# Fitting a minibinder to a ketosteroid isomerase-like protein

We begin on the surface our binder covers, on a ketosteroid isomerase-like protein from Pseudomonadota. It includes a proline-containing loop, a helix face mixing hydrophobic and acidic side chains, and a patch where another loop meets the chain's end.

The target: MSTENNKALVAEFFAHFKRKDVQKALDMMSDDATWWIGGKPELFPMCGLKSKAEMGAILNELVPGTEDGLAITPSGMIAEGNKVACEAESYGVLGNGRVYNNEYHFLVELRDGKITAVKEYLDTMHTADVLKG

The starting binder, of 74 residues: MEKEEYKELSKKLEKMEKLIEKHDIDDEKFKYLYDIGEDLVEYPGNLFGAKLYVLALKIYLNKLIEEKEKEKKQ

Predicted complex (target, then binder):
């Protein structure tokens, strides 16, 4: 797979969250894919390694609950081999009415046109704050 | 209707408490976060946050149980 094709796949993946198409996003992930969320477990219960099914459950609570989807907008991408490093910003009005406007670094691994791993680095304090209502 | 969803979250927390006892989970970090989850469920007003928080706690607990099971097999 070309690095440009991998970047396009990552952009397409994030676009599904704005459309509230969680299943379409999950379908772009391999069956054994993992999703890791940075953070300290004593402060942030959503951190750590998730299976595709576990992260799917989280996304199915988070994304449909938004007012108009969860926009994840890449601001830059670097790709090499089977990896894409993506800087991004989110915007969404969550199910509790709070504005979620995070800043990210995502490291995405791809194989055979499927996402096999996502490592998500973000402002955990912002996430924890908005989820408390 | 929100009242029914809070009842379901309370049942999930009760099931987790039984799993904590059954598997002798003594992780203080998890216990701290678990207490926060109980507060979100006990004091209604943020169903969205409560649902996500309880889900995150369940995933965390499952990983702690898996670690305990690995230790028993060694």
């Amino acid at each position: 797979m070309s690095t440009e094709n991998n970047k396009a796949l990552v952009a397409e993946f994030f676009a599904h969250f704005k459309r509230k198409d969680v299943q379409k996003a999950l379908d772009m992930m391999s069956d054994d894919a993992t999703w890791w969320i940075g953070g300290k477990p004593e402060l942030f219960p959503m951190c750590g390694l998730k299976s595709k099914a576990e992260m799917g459950a989280i996304l199915n609570e988070l994304v449909p609950g938004t007012e108009d989807g969860l926009a994840i907008t890449p601001s830059g991408m670097i790709a090499e081999g089977n990896k894409v490093a993506c800087e991004a910003e989110s915007y969404g009005v969550l199910g509790n009415g709070r504005v979620y406007n995070n800043e990210y670094h995502f490291l995405v691994e791809l194989r055979d046109g499927k996402i096999t791993a996502v490592k998500e680095y973000l402002d955990t304090m912002h996430t924890a704050d908005v989820l408390k209502g | 209707m929100e009242k029914e969803e809070y009842k379901e979250l309370s049942k999930k927390l009760e099931k987790m408490e039984k799993l904590i006892e059954k598997h002798d989970i003594d992780d203080e970090k998890f216990k701290y976060l678990y207490d926060i989850g109980e507060d979100l469920v006990e004091y209604p007003g943020n169903l969205f946050g409560a649902k996500l928080y309880v889900l995150a706690l369940k995933i965390y607990l499952n990983k702690l149980i898996e670690e305990k099971e690995k230790e028993k097999k060694q």

Every structure and outcome here comes from computer prediction, with nothing measured at the bench. Each variant changes the binder and is compared with the working design, the best so far, which stays in place unless a variant beats it.

## 1. Binder positions 55 and 60

With leucine 55 to methionine and tyrosine 60 to tryptophan, we get a weaker predicted binder. Met55 still meets the target's Ala57 and Ile58, and Trp60 its Pro41, so neither finds a new partner. Meanwhile, the binder's Leu52 loses the target's Leu62.

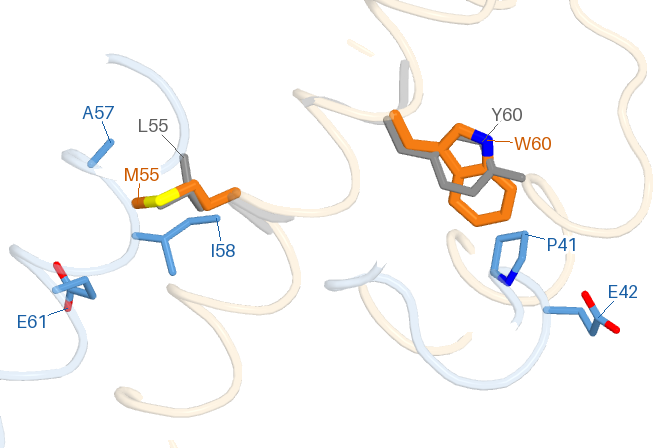
Leucine 55 to methionine and tyrosine 60 to tryptophan near the target's Pro41, Ala57 and Ile58, with old side chains gray, new ones orange and target residues blue. Throughout, dashed lines are the polar contacts of just the one model drawn; the description keeps to bonds found in a majority of the models.

## 2. Binder positions 48 and 51

With phenylalanine 48 to histidine and lysine 51 to tyrosine, predicted binding is greatly diminished, and no reliable pose emerges. Phe48, on the binder's third helix, normally lies against the target's Leu62, Leu94, Gly95, Asn96 and Leu131, while Lys51 pairs with its Glu61. We remove hydrophobic surface and a salt bridge together, so either could be responsible.

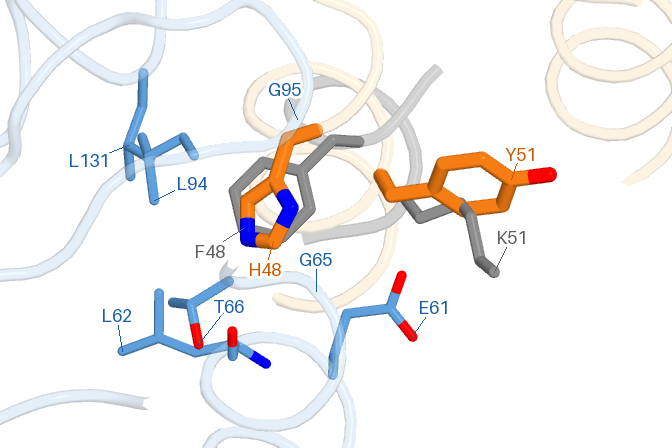
Phenylalanine 48 to histidine and lysine 51 to tyrosine, with the target's Glu61, Leu62, Leu94 and Leu131.

## 3. Binder positions 56 and 60

The variant with alanine 56 to valine and tyrosine 60 to tryptophan shows essentially unchanged predicted binding. Valine keeps the target's Pro45 and Met46 and reaches its Ile58, but the binder's Leu52 and Ile59 give up contacts. Trp60, still on the target's Pro41, is tolerated here, hinting that methionine was the earlier cost.

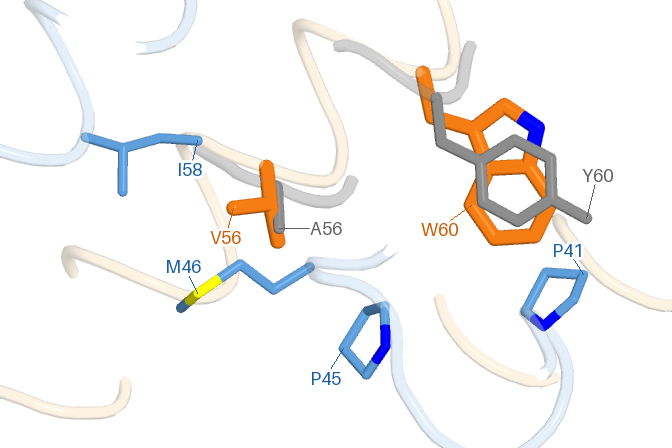
Alanine 56 to valine and tyrosine 60 to tryptophan, with the target's Pro41, Pro45, Met46 and Ile58.

## 4. Binder positions 46 and 55

Should the binder carry asparagine 46 to alanine and leucine 55 to glutamine, its predicted affinity falls sharply. From a binder loop, Asn46 hydrogen-bonds to the target's Asn96 and the backbone of its Leu131 and Lys132. Alanine's side chain cannot do that, and glutamine brings polarity toward the target's Ala57 and Ile58. Both may contribute, though the pose is too uncertain to say.

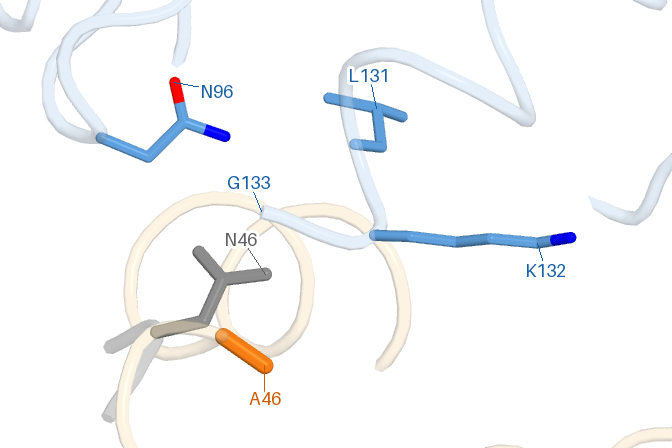
Asparagine 46 to alanine, with the target's Asn96, Leu131 and Lys132.

## 5. Binder positions 33 and 52

We assess leucine 33 to asparagine with leucine 52 to tyrosine, and the prediction falls far below the working design. Leu33, on the binder's second helix, covered the target's Glu42, Leu43 and Pro45, and Leu52 its Glu61 and Leu62. Asparagine may cover too little and tyrosine may crowd, but there is no dependable pose to check.

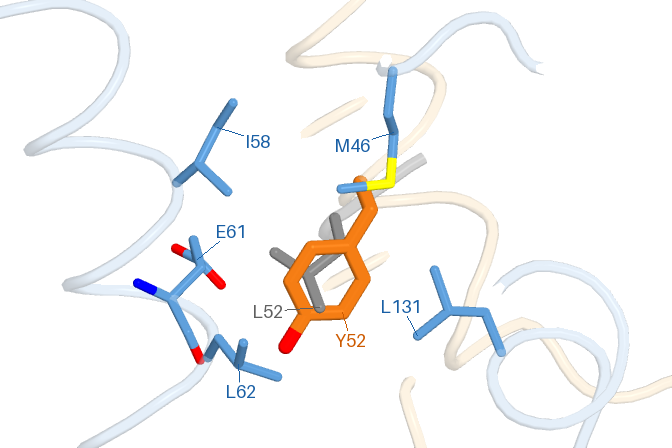
Leucine 52 to tyrosine, with the target's Ile58, Glu61 and Leu62.

## 6. Binder positions 46 and 48

If we make asparagine 46 to arginine and phenylalanine 48 to histidine, the working design remains the better predicted binder. Arg46 holds only the target's Lys132. His48 hydrogen-bonds to the backbone of the target's Glu61 and touches its Leu62, Gly65 and Leu94, but leaves Gly95, Asn96 and Leu131. The new contacts apparently do not repay those lost.

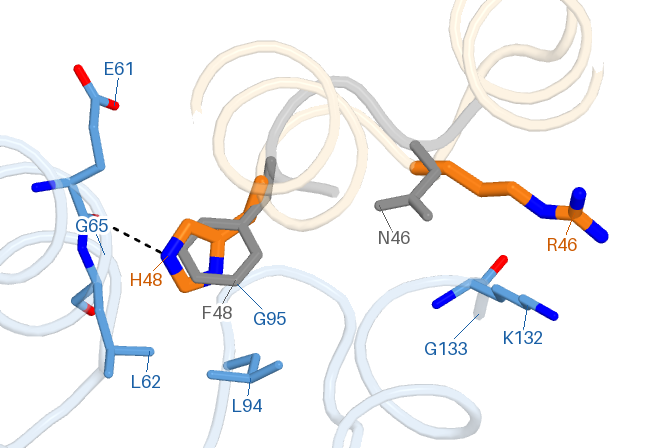
Asparagine 46 to arginine and phenylalanine 48 to histidine, with the target's Glu61, Leu62, Leu94 and Lys132.

## 7. Binder positions 32 and 55

Tyrosine 32 to phenylalanine with leucine 55 to arginine gives a weaker predicted binder. Either ring at 32 only grazes the target's Glu42. Arg55 keeps the target's Ala57 and Ile58 and adds a salt bridge to its Glu61, while the binder's Ile59 loses the target's Lys50. An exposed salt bridge competes with water, so it may earn little.

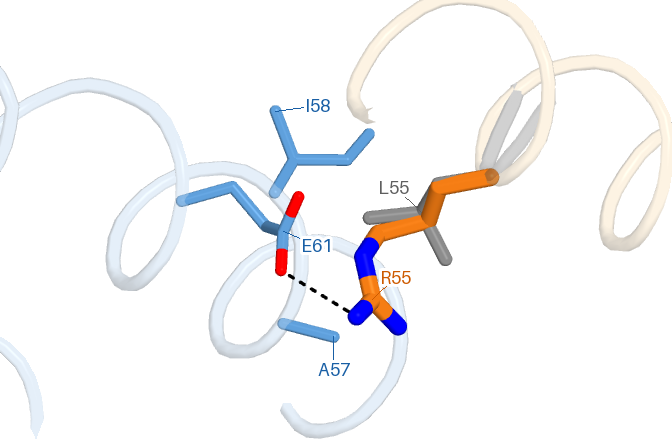
Leucine 55 to arginine, with the target's Ala57, Ile58 and Glu61.

## 8. Binder positions 29 and 49

In the presence of lysine 29 to asparagine and glycine 49 to isoleucine, modelled binding is diminished. Position 29 loses its salt bridge to the target's Glu42. Where glycine just brushed the target's Leu131, isoleucine presses against its Asn96, Leu131 and Gly133, and the binder's Asn46 loses its hydrogen bonds. I infer that the added bulk displaces that neighbor.

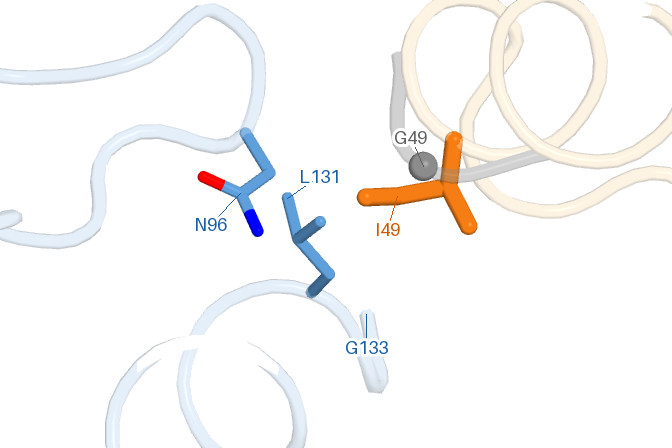
Glycine 49 to isoleucine, with the target's Asn96, Leu131 and Gly133.

## 9. Binder positions 48 and 63

The variant with phenylalanine 48 to leucine and lysine 63 to phenylalanine shows reduced predicted binding. Leu48 reaches the target's Leu62, Gly65 and Leu94 but misses its Gly95, Asn96 and Leu131, suggesting that hydrophobicity alone cannot replace the ring. Phe63 finds no lasting partner, where lysine bonded to the target's Glu54 and Leu49 backbone.

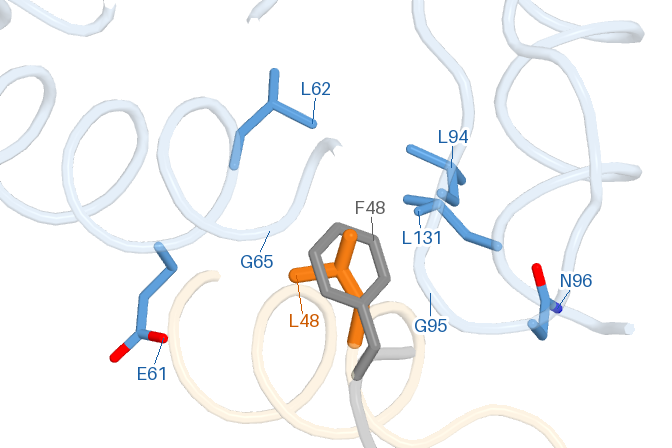
Phenylalanine 48 to leucine, with the target's Leu62, Leu94, Asn96 and Leu131.

## 10. Binder positions 48 and 60

Give the binder phenylalanine 48 to arginine and tyrosine 60 to lysine, and its expected affinity falls. Arg48 touches only the target's Glu61, abandoning the leucines, which probably suit a charged group poorly. Lys60 trades the target's Pro41 for Pro45, and the binder's Asn46 shifts its hydrogen bonding too.

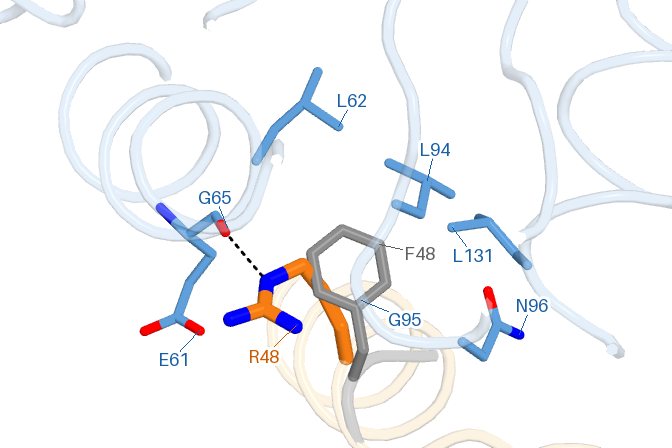
Phenylalanine 48 to arginine, with the target's Glu61, Leu62, Leu94 and Leu131.

## 11. Binder positions 55 and 56

We test leucine 55 to isoleucine with alanine 56 to lysine, and the binder is predicted to underperform by a wide margin. No trustworthy pose remains. Ala56 sat against the target's Pro45 and Met46, where valine fits but a long, charged side chain may not. Isoleucine's branching could also disturb packing on the target's Ala57 and Ile58.

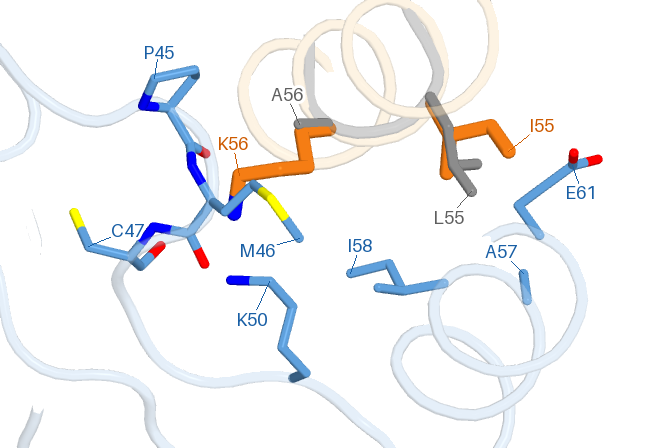
Leucine 55 to isoleucine and alanine 56 to lysine, laid onto the earlier pose near the target's Pro45, Met46 and Ile58.

## 12. Binder positions 29 and 33

If lysine 29 to phenylalanine and leucine 33 to glutamine go ahead, the working design stays far ahead in the prediction. We remove the salt bridge to the target's Glu42 and offer its Leu43 and Pro45 a flexible amide. That may suit the loop poorly, but the binder's placement is unresolved.

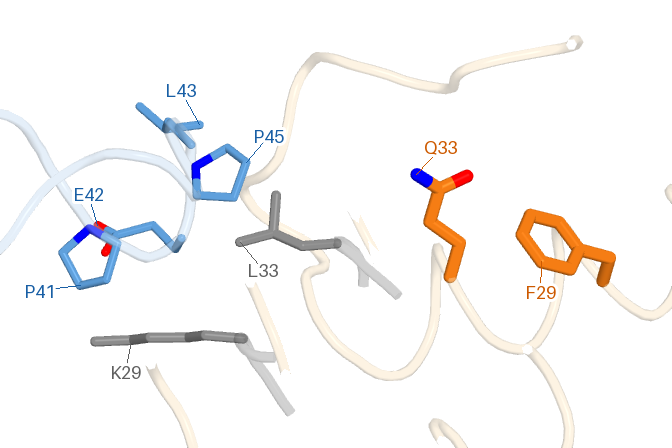
Lysine 29 to phenylalanine and leucine 33 to glutamine, laid onto the earlier pose near the target's Glu42, Leu43 and Pro45.

## 13. Binder positions 56 and 59

Alanine 56 to valine with isoleucine 59 to methionine makes an about equally effective predicted binder. Val56 again adds the target's Ile58, and Met59 preserves isoleucine's contacts with its Lys50, Glu54 and Ile58. Methionine seems long enough to do the same job, and we keep the working design.

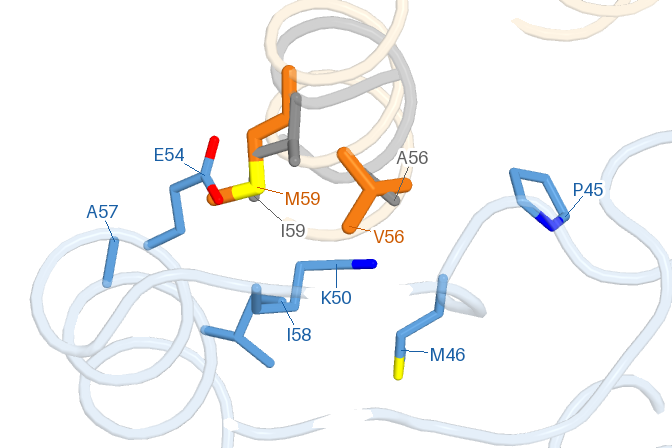
Alanine 56 to valine and isoleucine 59 to methionine, with the target's Met46, Lys50, Glu54 and Ile58.

## 14. Binder positions 29 and 33

With lysine 29 to proline and leucine 33 to asparagine, computed binding is greatly diminished, leaving no credible pose. Proline cannot pair with the target's Glu42 and may distort the binder's helix. Still, every variant with an amide at 33 has fared this way, which points toward poor coverage of the target's Leu43 and Pro45.

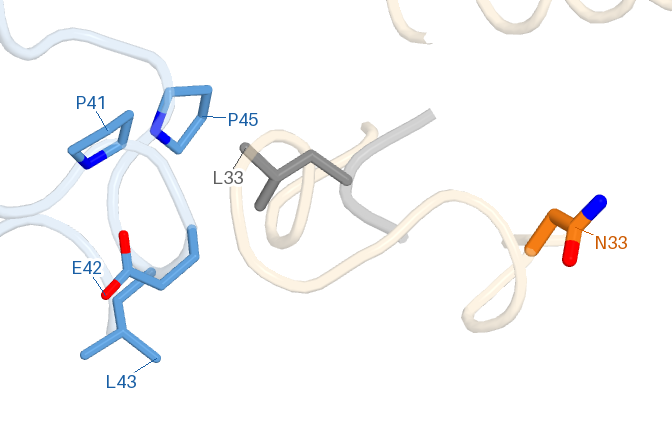
Leucine 33 to asparagine, laid onto the earlier pose near the target's Glu42, Leu43 and Pro45.

## 15. Binder positions 56 and 59

The variant with alanine 56 to valine and isoleucine 59 to valine shows reduced predicted binding. Val56 makes its familiar contacts, but Val59 keeps only the target's Glu54, losing its Lys50 and Ile58. Since methionine at 59 held level alongside the same Val56, the shorter reach is the likely cost.

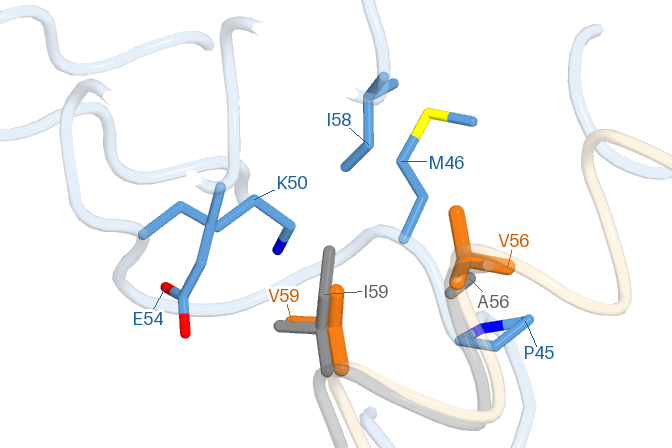
Alanine 56 to valine and isoleucine 59 to valine, with the target's Met46, Lys50, Glu54 and Ile58.

## 16. Binder positions 29 and 67

Should the binder carry lysine 29 to aspartate and glutamate 67 to lysine, its predicted affinity rises. Asp29 gives up the salt bridge to the target's Glu42, and position 67 has no persistent target contact before or after. The binder's Leu52 gains the target's Leu131, while its Ile59 loses the target's Lys50. These contacts do not explain the gain. We carry both changes into the working design.

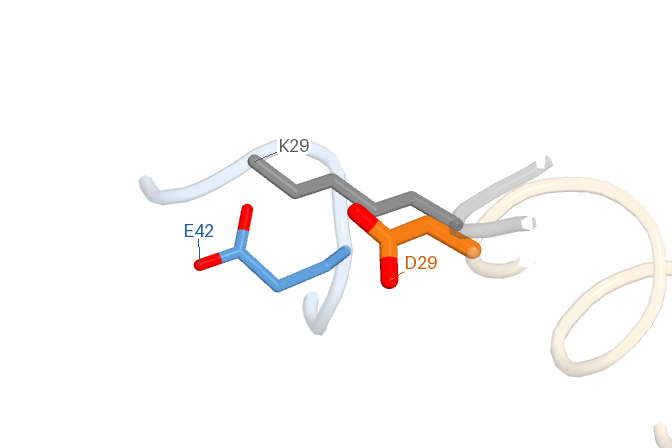
Lysine 29 to aspartate, with the target's Glu42.

## 17. Binder positions 29 and 48

We try aspartate 29 to histidine with phenylalanine 48 to lysine, and the prediction drops far below the new working design. His29 touches the target's Glu42. Lys48 forms a salt bridge and a backbone hydrogen bond with the target's Glu61, but deserts the patch around its Leu62 and Leu94. As with arginine, lost packing is the likely cost.

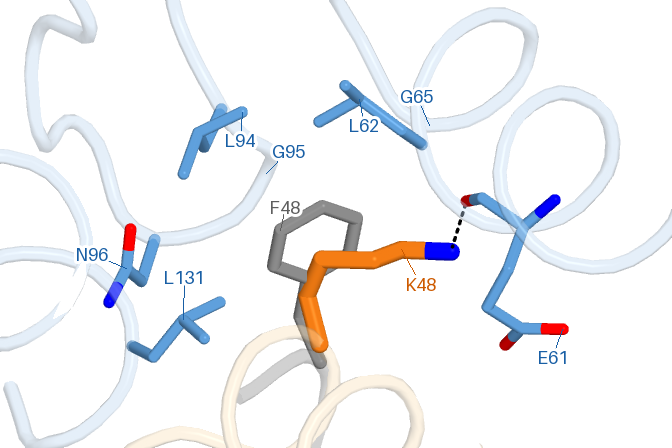
Phenylalanine 48 to lysine, with the target's Glu61, Leu62 and Leu94.

## 18. Binder positions 33 and 63

If leucine 33 to phenylalanine and lysine 63 to aspartate go ahead, the working design is roughly matched in predicted binding. Phe33 adds the target's Leu43 to its Glu42 and Pro45, while Asp63 loses lysine's bonds to the target's Leu49 and Glu54. Gain and loss may cancel, or both may be minor. We keep neither change.

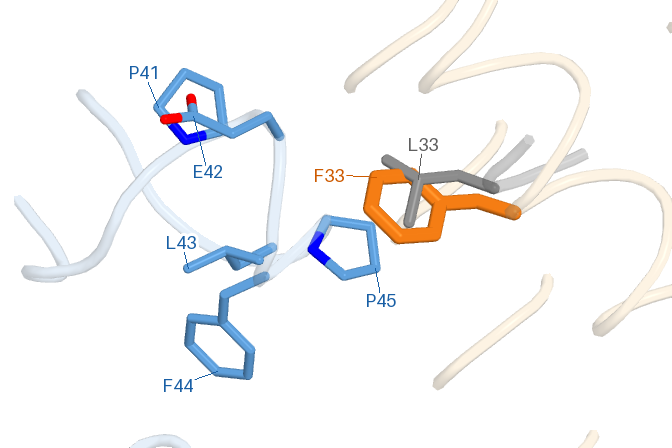
Leucine 33 to phenylalanine, with the target's Glu42, Leu43 and Pro45.

## 19. Binder positions 33 and 53

Leucine 33 to histidine with tyrosine 53 to tryptophan gives a stronger predicted binder. His33 leaves the target's Glu42, rests on its Leu43 and Pro45, and hydrogen-bonds to its Pro41 backbone, so a polar ring can fit here. Where tyrosine met only the target's Pro45, the broader Trp53 also reaches its Ala128 and Lys132. Either could supply the gain, and we keep both.

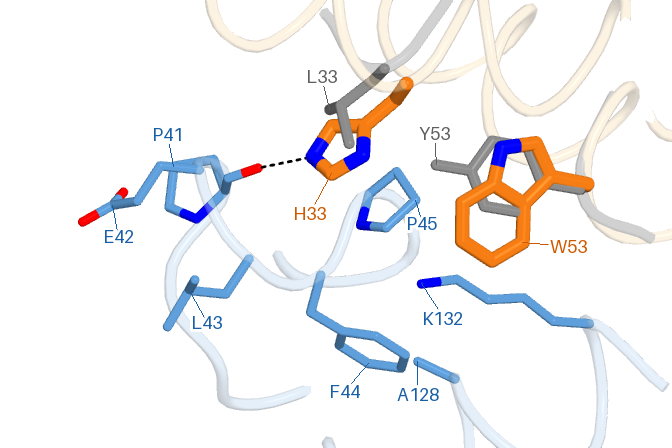
Leucine 33 to histidine and tyrosine 53 to tryptophan, with the target's Pro41, Leu43, Pro45, Ala128 and Lys132.

## What this target wants

Our best design overall: MEKEEYKELSKKLEKMEKLIEKHDIDDEDFKYHYDIGEDLVEYPGNLFGAKLWVLALKIYLNKLIEKKEKEKKQ

It carries Asp29, His33, Trp53 and Lys67, and is predicted to bind far better than the start, with a confidently modelled interface.

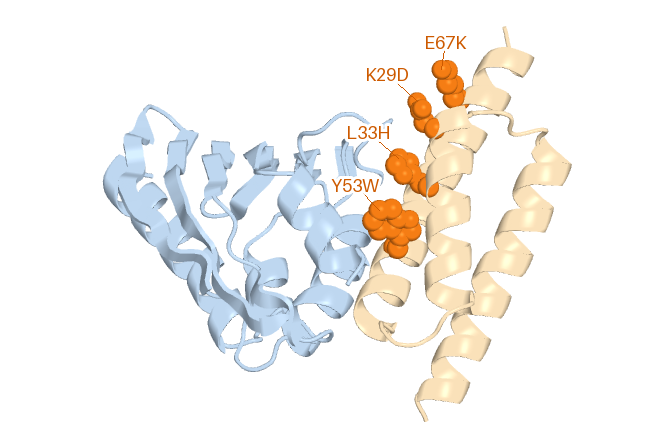
The final complex, with the target pale blue, the binder pale orange and side chains that differ from the start as orange spheres.

Because changes came in pairs, these preferences are inferences. The predictions favor phenylalanine at binder position 48, over the target's Leu62 and Leu94, with Asn46 hydrogen-bonding nearby and Gly49 leaving it room. At the target's Pro45 loop, they favor leucine or a ring at 33, with His33 and Trp53 the best pairing tried.

Along the binder's third helix, they favor leucines at 52 and 55, alanine or valine at 56, isoleucine or methionine at 59, and an aromatic ring at 60. Lys51 and Lys63 pair with the target's Glu61 and Glu54, though neither is shown to be essential. Asp29 with Lys67 is favored for unclear reasons, since Asp29 ends up beside the like-charged Glu42 of the target.

The predictions disfavor amides at 33, bulk at 49, lysine at 56, a shorter side chain at 59, and trading hydrophobic packing at 48 or 55 for a charge aimed at the target's Glu61.